# An antibody Fv against a RelE/StbE toxin, edit by edit

Our target was a RelE/StbE replicon stabilization toxin, a member of a family known from toxin–antitoxin systems. The site combined a partly hydrophobic helical face with the neighbouring strands and loops.

Here is the target: MRHSFEVSKSLEKEMEKLQKKNKRRFEALLSKMGEILDNPYHFKPLRHDMKGLRRVHIDKSFVLVFEIVEAENKVIFWDIAHHDDIYK

And here is the starting Fv: VH: EVQLVESGGGLVQPGRSLRLSCTASGFFLALYAMSWVRQAPGKGLEWVAEITNKVQPPHTEYAESVKGRFTISRDDSKSIVYLQMNSLRTEDTALYYCTRIDEASDLNSDKLYSYMLVWGKGTTVTVSS VL: DIQMTQSPSSVSASVGDRVTITCRASQSISNYLNWYQQKPGKAPKLLIYAASRLQSGVPSRFSGSGSGTDFTLTISSLQPEDFASYFCQQDYSDRKTFGGGTKVEME

In silico complex, binder last:
């Protein structure tokens, strides 16, 4: 794999909670992070996003937000959010 | 803060087994590859085993000297890495360090560098008749 | 496995001296070479990765160079806290290997 990755402190805390309280969603998150690292550019940026943030569903309810830092060949995983909250 | 604490060392006879534990704190273990490195008394460093983070495809790797006898594993829900050591030999006598592997990518390249950034204090294994 | 040959095995030096340590790989490892420092009774500490990239918090008197099979670690002006053992480690193959170490001692 060509990209390194980084996880925000807030997402790291959410991952700790998911690992204990919702193993199925935790496993889905891990799987999607791996898929993103294999081909980060498969997932288009949000329209009108100045930072080029990208989103992808991890399950029916939740969306993972990430960014590609091209200068470093690095993916930053920023947050998960309920899909109803993503555009509010 | 970020810390690795090894345990489970001791004095054992050749041919016996021992399991080392490495307890991680201050960081989310699942995001990191981890390794074991040993150092015999008065000698240099020897890499022993490595296990991938939980985001990447699962993989373990072993030094030739321990392959088939040692098994690295992880329980991320408990924040622990293990080294199961079977068929111990006198040459396995060493201080065993647990290490966290960090990675950096190269600018304008597809190279990925890795290095052992965080180290524990080690746990001593003595294999003697 | 890739053998890493480190020389010298020890060096006696004084504060202020320039110290050079070499590491040779048995095959090309590109720039996949790390340097660690270890003080007696302590765990190793990363100094340099990717042959020449200084880890955060490491003094600028440390530098690394080389590519392929031949690598050097240089301490431009030795300080009292630099008396320690130094190890190179290749990160080219899945099976990592360390050099035998170099002990830097006070003259």
């Amino acid at each position: 794999m060509r990209h390194s990755f980084e996880v925000s402190k807030s997402l790291e805390k959410e991952m700790e909670k998911l690992q204990k309280k919702n193993k199925r969603r935790f496993e889905a998150l891990l799987s999607k992070m791996g898929e993103i690292l294999d081909n980060p550019y498969h997932f288009k940026p949000l329209r009108h996003d100045m930072k080029g943030l990208r989103r992808v569903h991890i399950d029916k309810s939740f969306v993972l937000v990430f960014e590609i830092v091209e200068a470093e060949n690095k993916v930053i995983f920023w947050d998960i959010a309920h899909h109803d909250d993503i555009y509010k | 803060e970020v810390q690795l604490v090894e345990s489970g060392g001791g004095l054992v006879q050749p041919g016996r087994s021992l399991r080392l534990s490495c307890t991680a704190s201050g960081f989310f273990l699942a995001l990191y590859a981890m390794s074991w490195v040993r150092q015999a008394p008065g000698k240099g460093l020897e890499w022993v085993a490595e296990i991938t983070n939980k985001v990447q495809p699962p993989h373990t790797e072993y030094a030739e000297s321990v392959k088939g006898r040692f098994t690295i594993s992880r329980d991320d829900s408990k924040s622990i890495v293990y080294l199961q050591m079977n068929s111990l030999r006198t040459e396995d006598t060493a201080l065993y360090y647990c290490t966290r592997i960090d990675e950096a990518s190269d600018l304008n390249s597809d190279k990925l560098y890795s290095y052992m950034l965080v180290w524990g204090k080690g746990t001593t294994v003595t294999v003697s008749s | 496995d890739i053998q890493m040959t480190q020389s010298p095995s020890s060096v006696s030096a004084s504060v202020g001296d320039r110290v050079t340590i070499t590491c040779r790989a048995s095959q090309s490892i590109s720039n996949y070479l790390n340097w660690y420092q270890q003080k007696p009774g302590k765990a190793p500490k990363l100094l340099i990765y990717a042959a020449s990239r200084l880890q955060s918090g490491v003094p600028s008197r440390f530098s690394g160079s080389g590519s392929g099979t031949d690598f050097t670690l240089t301490i431009s002006s030795l300080q009292p806290e630099d008396f320690a053992s130094y190890f190179c480690q290749q990160d080219y193959s899945d099976r990592k290997t360390f050099g035998g170490g170099t002990k830097v001692e006070m003259e």

Every structure and every verdict on binding that follows was predicted, and none was measured. Residues are numbered sequentially along each chain, not by an antibody scheme. Each step was compared with the parent, meaning the best design up to that point.

## Heavy-chain F28M

We begin in CDR-H1, where F28M ranked about level with the parent. Heavy-chain Phe28 had lain against target Glu12, Met15, Glu16, Gln19 and Phe26, with its backbone hydrogen-bonded to Glu12. Methionine kept all of this except the Gln19 contact, suggesting that an aromatic ring was dispensable. The parent stayed.

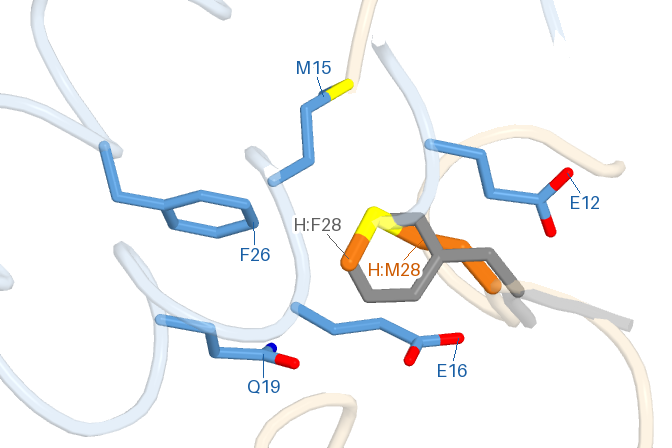
Heavy-chain F28M, with the old side chain in gray, the new one in orange, and target Glu12, Met15, Glu16, Gln19 and Phe26 in blue. These views use one predicted model apiece and draw its polar contacts as dashes; the text counts only contacts that most of the models share.

## Heavy-chain F28L

F28L came out ahead in the prediction and was carried forward. Leucine retained the backbone hydrogen bond and the packing against target Glu12, Met15 and Glu16, while letting go of Gln19 and Phe26. Notice that it touched less of the target. Perhaps this compact hydrophobic side chain simply sat more comfortably against the helix.

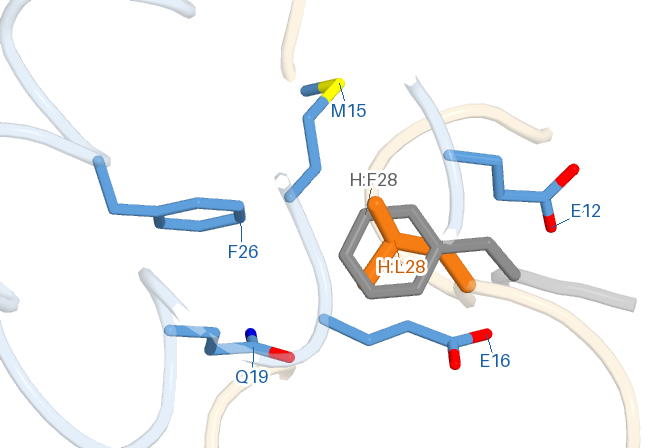
Heavy-chain F28L beside target Glu12, Met15, Glu16, Gln19 and Phe26.

## Heavy-chain L31T

With L31T, also in CDR-H1, the design ranked far worse. Heavy-chain Leu31 had rested on target Phe5 and Val7, a hydrophobic patch on a strand. Threonine reached only Phe5, and heavy-chain Leu28 lost its contact with target Glu16. The shorter, more polar side chain probably covered the patch poorly, and leucine stayed.

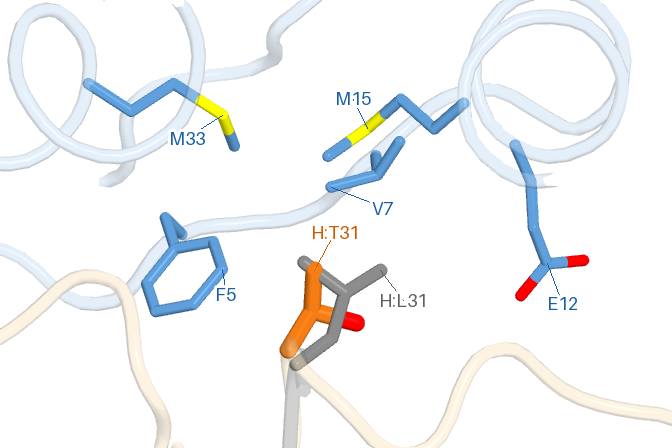
Heavy-chain L31T with target Phe5, Val7, Glu12, Met15 and Met33.

## Heavy-chain S105Y

Over in CDR-H3, S105Y underperformed badly in silico and was dropped. Heavy-chain Ser105 had hydrogen-bonded to target Ser4 and to the backbone of Glu72. Tyrosine kept the Glu72 bond and leaned on Glu72 and Asn73, but lost the bond to Ser4. Extra packing, here and elsewhere, apparently could not replace a small, well-placed hydroxyl.

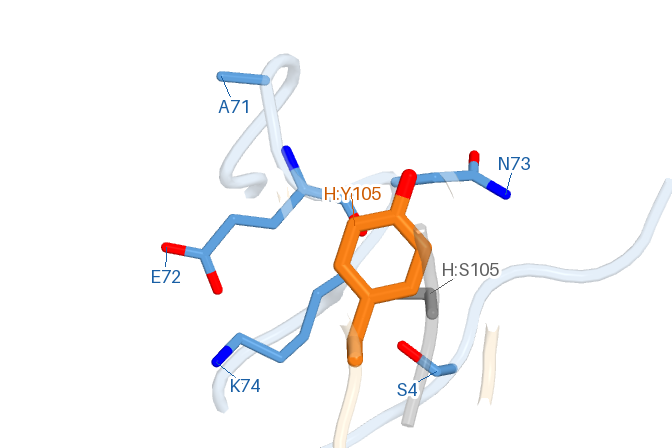
Heavy-chain S105Y among target Ser4, Ala71, Glu72, Asn73 and Lys74.

## Heavy-chain L28I

L28I came out behind the parent in the prediction, so leucine remained. Isoleucine still touched target Glu12, Met15 and Glu16, and added Phe26, but the backbone hydrogen bond to Glu12 disappeared. Isoleucine branches right beside the main chain, which may have nudged the loop out of bonding position.

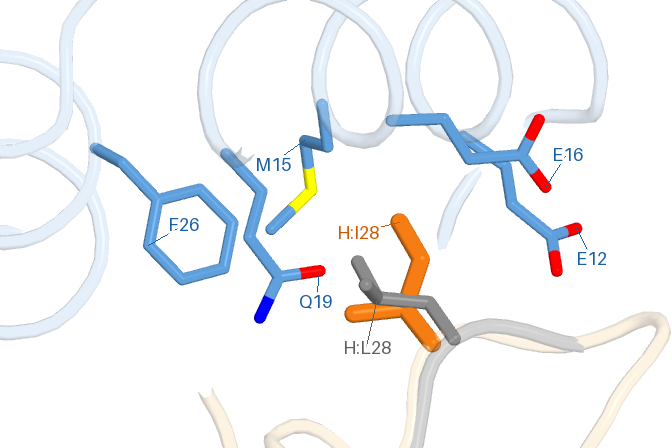
Heavy-chain L28I with target Glu12, Met15, Glu16, Gln19 and Phe26.

## Heavy-chain F27G

Next door, F27G ranked far worse and was discarded. Heavy-chain Phe27 had only grazed target Glu12 and Glu16, and glycine still brushed Glu16, so the contacts hardly explain the drop. One possibility is that the ring supported the shape of CDR-H1, whereas glycine left the loop too flexible.

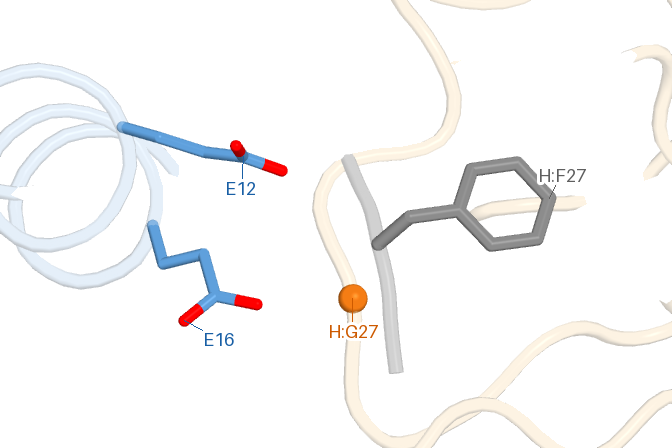
Heavy-chain F27G near target Glu12 and Glu16.

## Heavy-chain S105T

The S105T variant underperformed in silico and was set aside. Threonine preserved the hydrogen bond to the backbone of target Glu72 but, like tyrosine, lost the one to Ser4. So merely having a hydroxyl seemed insufficient. The added methyl group may have restricted where it could point.

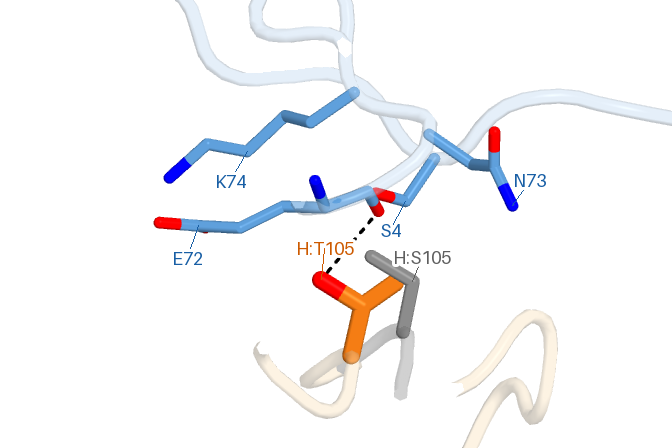
Heavy-chain S105T with target Ser4, Glu72, Asn73 and Lys74.

## Heavy-chain L107P

L107P left the ranking essentially unchanged, and the parent stood. Heavy-chain Leu107 had packed against target Ala71, whereas proline only skimmed Ala71, Glu72 and Asn73. Meanwhile, the backbone of heavy-chain Asp106 gained a hydrogen bond to target Asn73, which may have offset the lost packing.

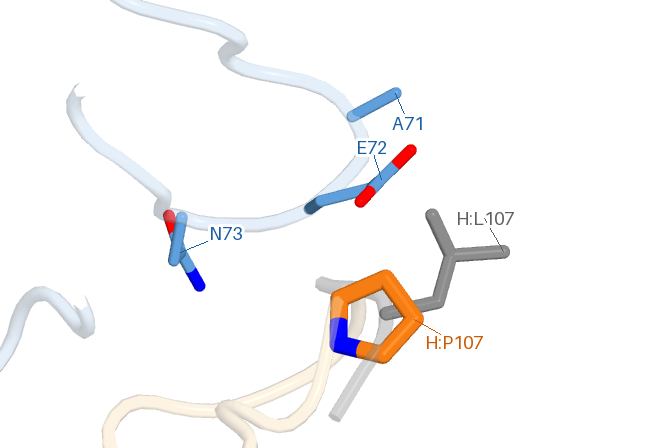
Heavy-chain L107P beside target Ala71, Glu72 and Asn73.

## Heavy-chain D102N

D102N came out far ahead in the prediction and joined F28L in the parent. Neither aspartate nor asparagine made steady contact with the target. Further along CDR-H3, however, heavy-chain Ser105 gained a hydrogen bond to the backbone of target Ser4, and heavy-chain Leu107 shifted from target Ala71 to Glu72 and Asn73. The effect was presumably indirect: removing a negative charge may have helped the loop settle near an acidic stretch of the target.

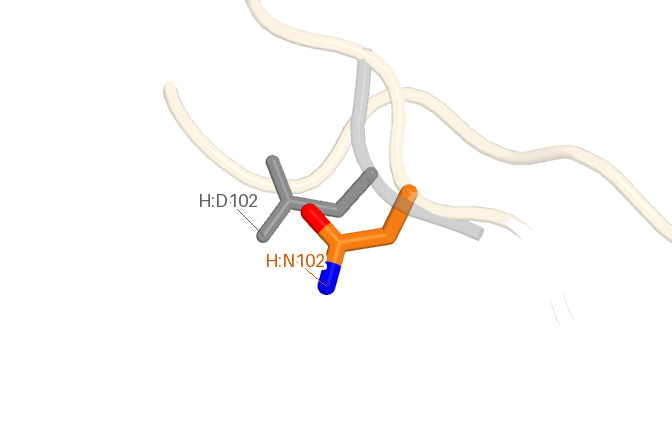
Heavy-chain D102N, with no target residue close enough to be drawn.

## Heavy-chain N108E

Against this new parent, N108E ranked far worse and was not kept. Heavy-chain Asn108 had lightly touched target Met1, while glutamate found no steady partner. Heavy-chain Leu107 also traded target Glu72 for Ala71. These small shifts explain little, though adding negative charge to CDR-H3 could have been the problem.

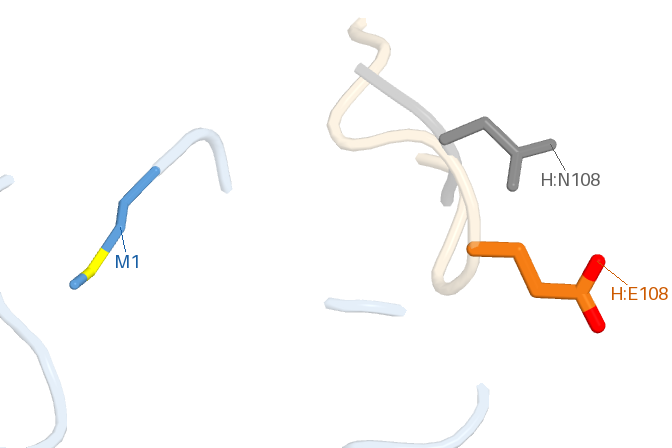
Heavy-chain N108E near target Met1.

## Heavy-chain L28I on the D102N parent

In this background, L28I fell far behind in the prediction, and leucine again stayed. As before, isoleucine reached target Phe26 but gave up the backbone hydrogen bond to Glu12. This time the losses spread: heavy-chain Asn53 left target Phe5, heavy-chain Ser105 lost its bond to the target Ser4 backbone, and heavy-chain Leu107 left target Asn73. That wider disturbance may account for the larger penalty.

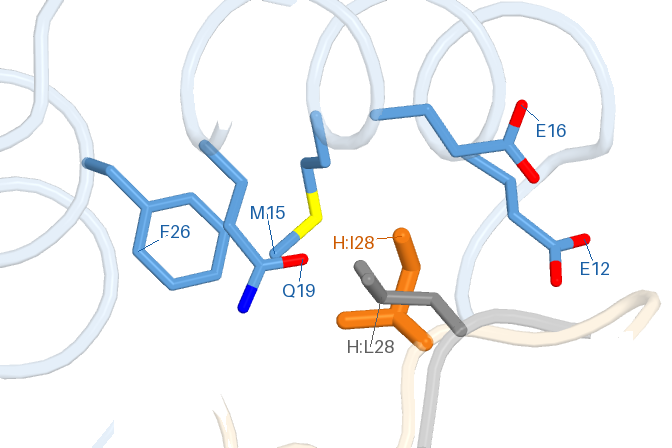
Heavy-chain L28I among target Glu12, Met15, Glu16, Gln19 and Phe26.

## Heavy-chain E103Q

E103Q outperformed the parent in silico and was carried forward. Both glutamate and glutamine made only glancing contact with target Ser4, and heavy-chain Leu107 regained target Ala71. Direct contacts again told us little. Still, replacing an acid with its amide echoed D102N, supporting the inference that a less negative CDR-H3 suited this site.

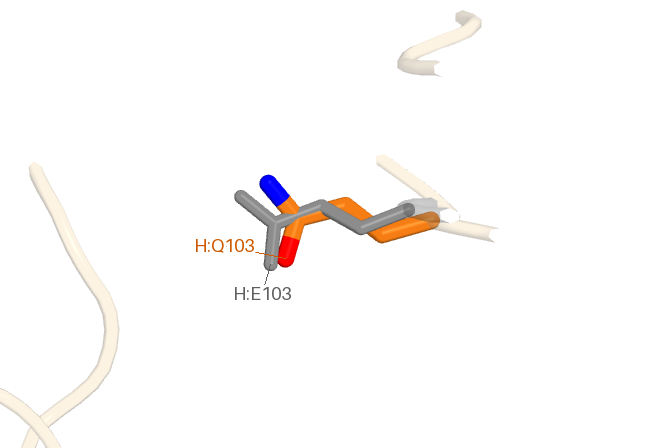
Heavy-chain E103Q, with no target residue near enough to be drawn.

## Heavy-chain S105E

S105E ranked worse, leaving serine in place. By now heavy-chain Ser105 was hydrogen-bonded to the side chain of target Ser4 and to the backbones of Ser4, Glu72 and Asn73. Glutamate kept a bond to Ser4 but lost those backbone bonds, and it brought its negative charge up against target Glu72. Lost bonds and repulsion probably both contributed.

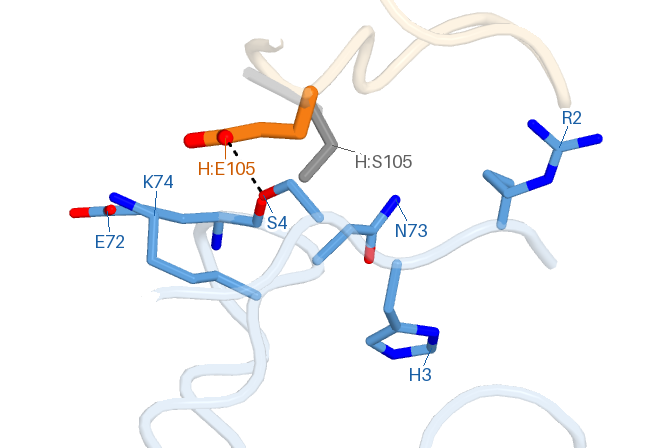
Heavy-chain S105E with target Arg2, His3, Ser4, Glu72, Asn73 and Lys74.

## Heavy-chain L28M

The prediction placed L28M about even with the parent, which was retained. Heavy-chain Leu28 by this stage touched target Phe26 as well as Glu12, Met15 and Glu16. Methionine reproduced those contacts and the backbone hydrogen bond, although heavy-chain Leu31 lost touch with target Glu12. A flexible hydrophobic side chain seemed an adequate substitute.

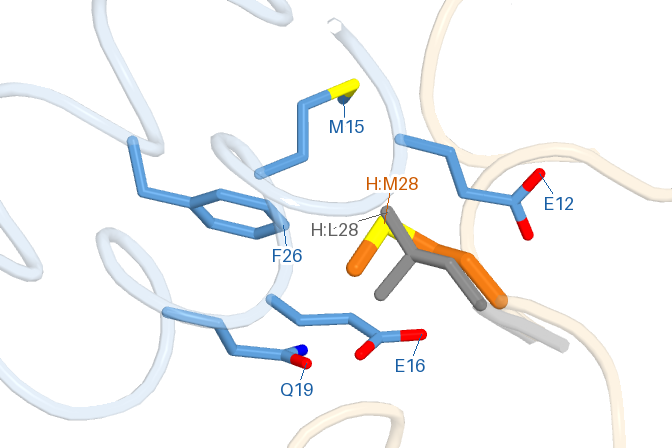
Heavy-chain L28M beside target Glu12, Met15, Glu16, Gln19 and Phe26.

## Heavy-chain L107I

L107I made no appreciable difference in silico and was not adopted. Leucine's packing against target Ala71 gave way to faint contacts with Glu70, Ala71 and Asn73. Together with the proline result, this suggested that close packing here mattered little.

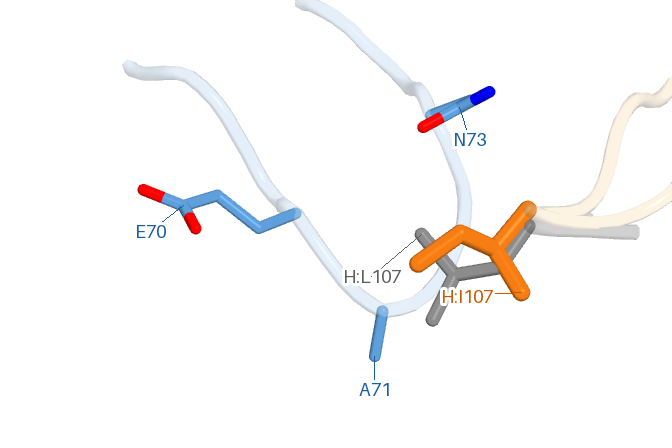
Heavy-chain L107I near target Glu70, Ala71 and Asn73.

## Light-chain N31S

In CDR-L1, N31S ranked much the same, so the parent was kept. Neither light-chain Asn31 nor its serine replacement engaged the target steadily, which fits a neutral result. Heavy-chain Leu107 lost its contact with target Ala71, again without evident cost.

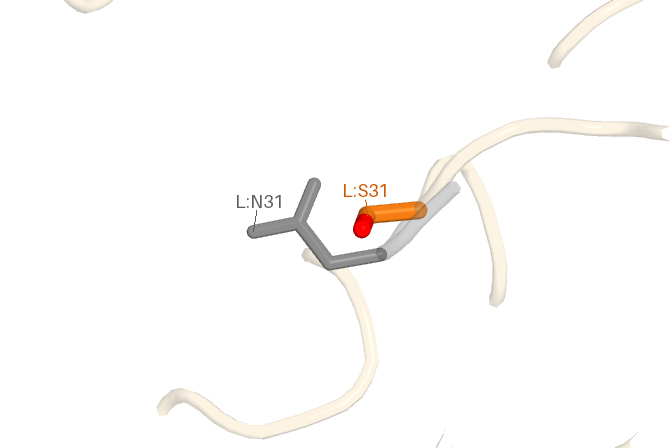
Light-chain N31S, with no target residue close enough to be drawn.

## Heavy-chain F28L+D102N+E103Q

The best design overall carried heavy-chain F28L+D102N+E103Q. It ranked far better than the start, and its interface was predicted with confidence.

Here is its sequence: VH: EVQLVESGGGLVQPGRSLRLSCTASGFLLALYAMSWVRQAPGKGLEWVAEITNKVQPPHTEYAESVKGRFTISRDDSKSIVYLQMNSLRTEDTALYYCTRINQASDLNSDKLYSYMLVWGKGTTVTVSS VL: DIQMTQSPSSVSASVGDRVTITCRASQSISNYLNWYQQKPGKAPKLLIYAASRLQSGVPSRFSGSGSGTDFTLTISSLQPEDFASYFCQQDYSDRKTFGGGTKVEME

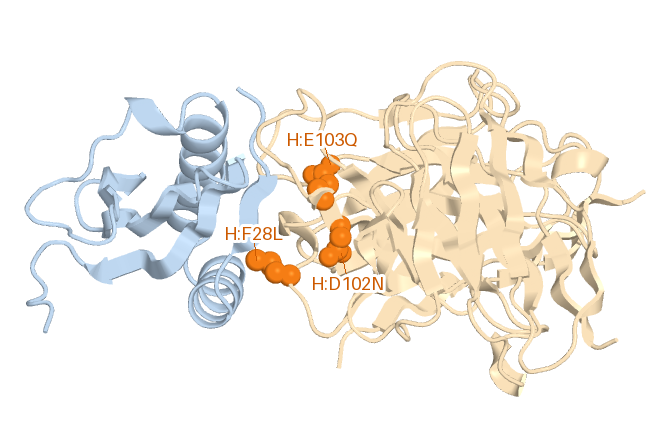
The whole final complex, with the target in pale blue, the binder in pale orange and the side chains of heavy-chain F28L+D102N+E103Q as orange spheres.

So what did this target want? The predictions favored an interface carried by the heavy chain. At heavy-chain position 28, they favored a hydrophobic side chain that lay against the helical face and preserved the backbone hydrogen bond to target Glu12: leucine, or methionine in the later background. Heavy-chain Leu31 covered target Phe5, Val7 and Met15, with heavy-chain Asn53 and Val55, both left unvaried, also meeting Phe5.

In CDR-H3, the predictions favored a small serine at heavy-chain position 105, bridging target Ser4, Glu72 and Asn73. They preferred neutral amides to acids at heavy-chain positions 102, 103 and 108, and tolerated proline or isoleucine at 107.

What they argued against, all in the heavy chain, was glycine at 27, isoleucine at 28, a short polar threonine at 31, larger side chains at 105, and added negative charge in CDR-H3.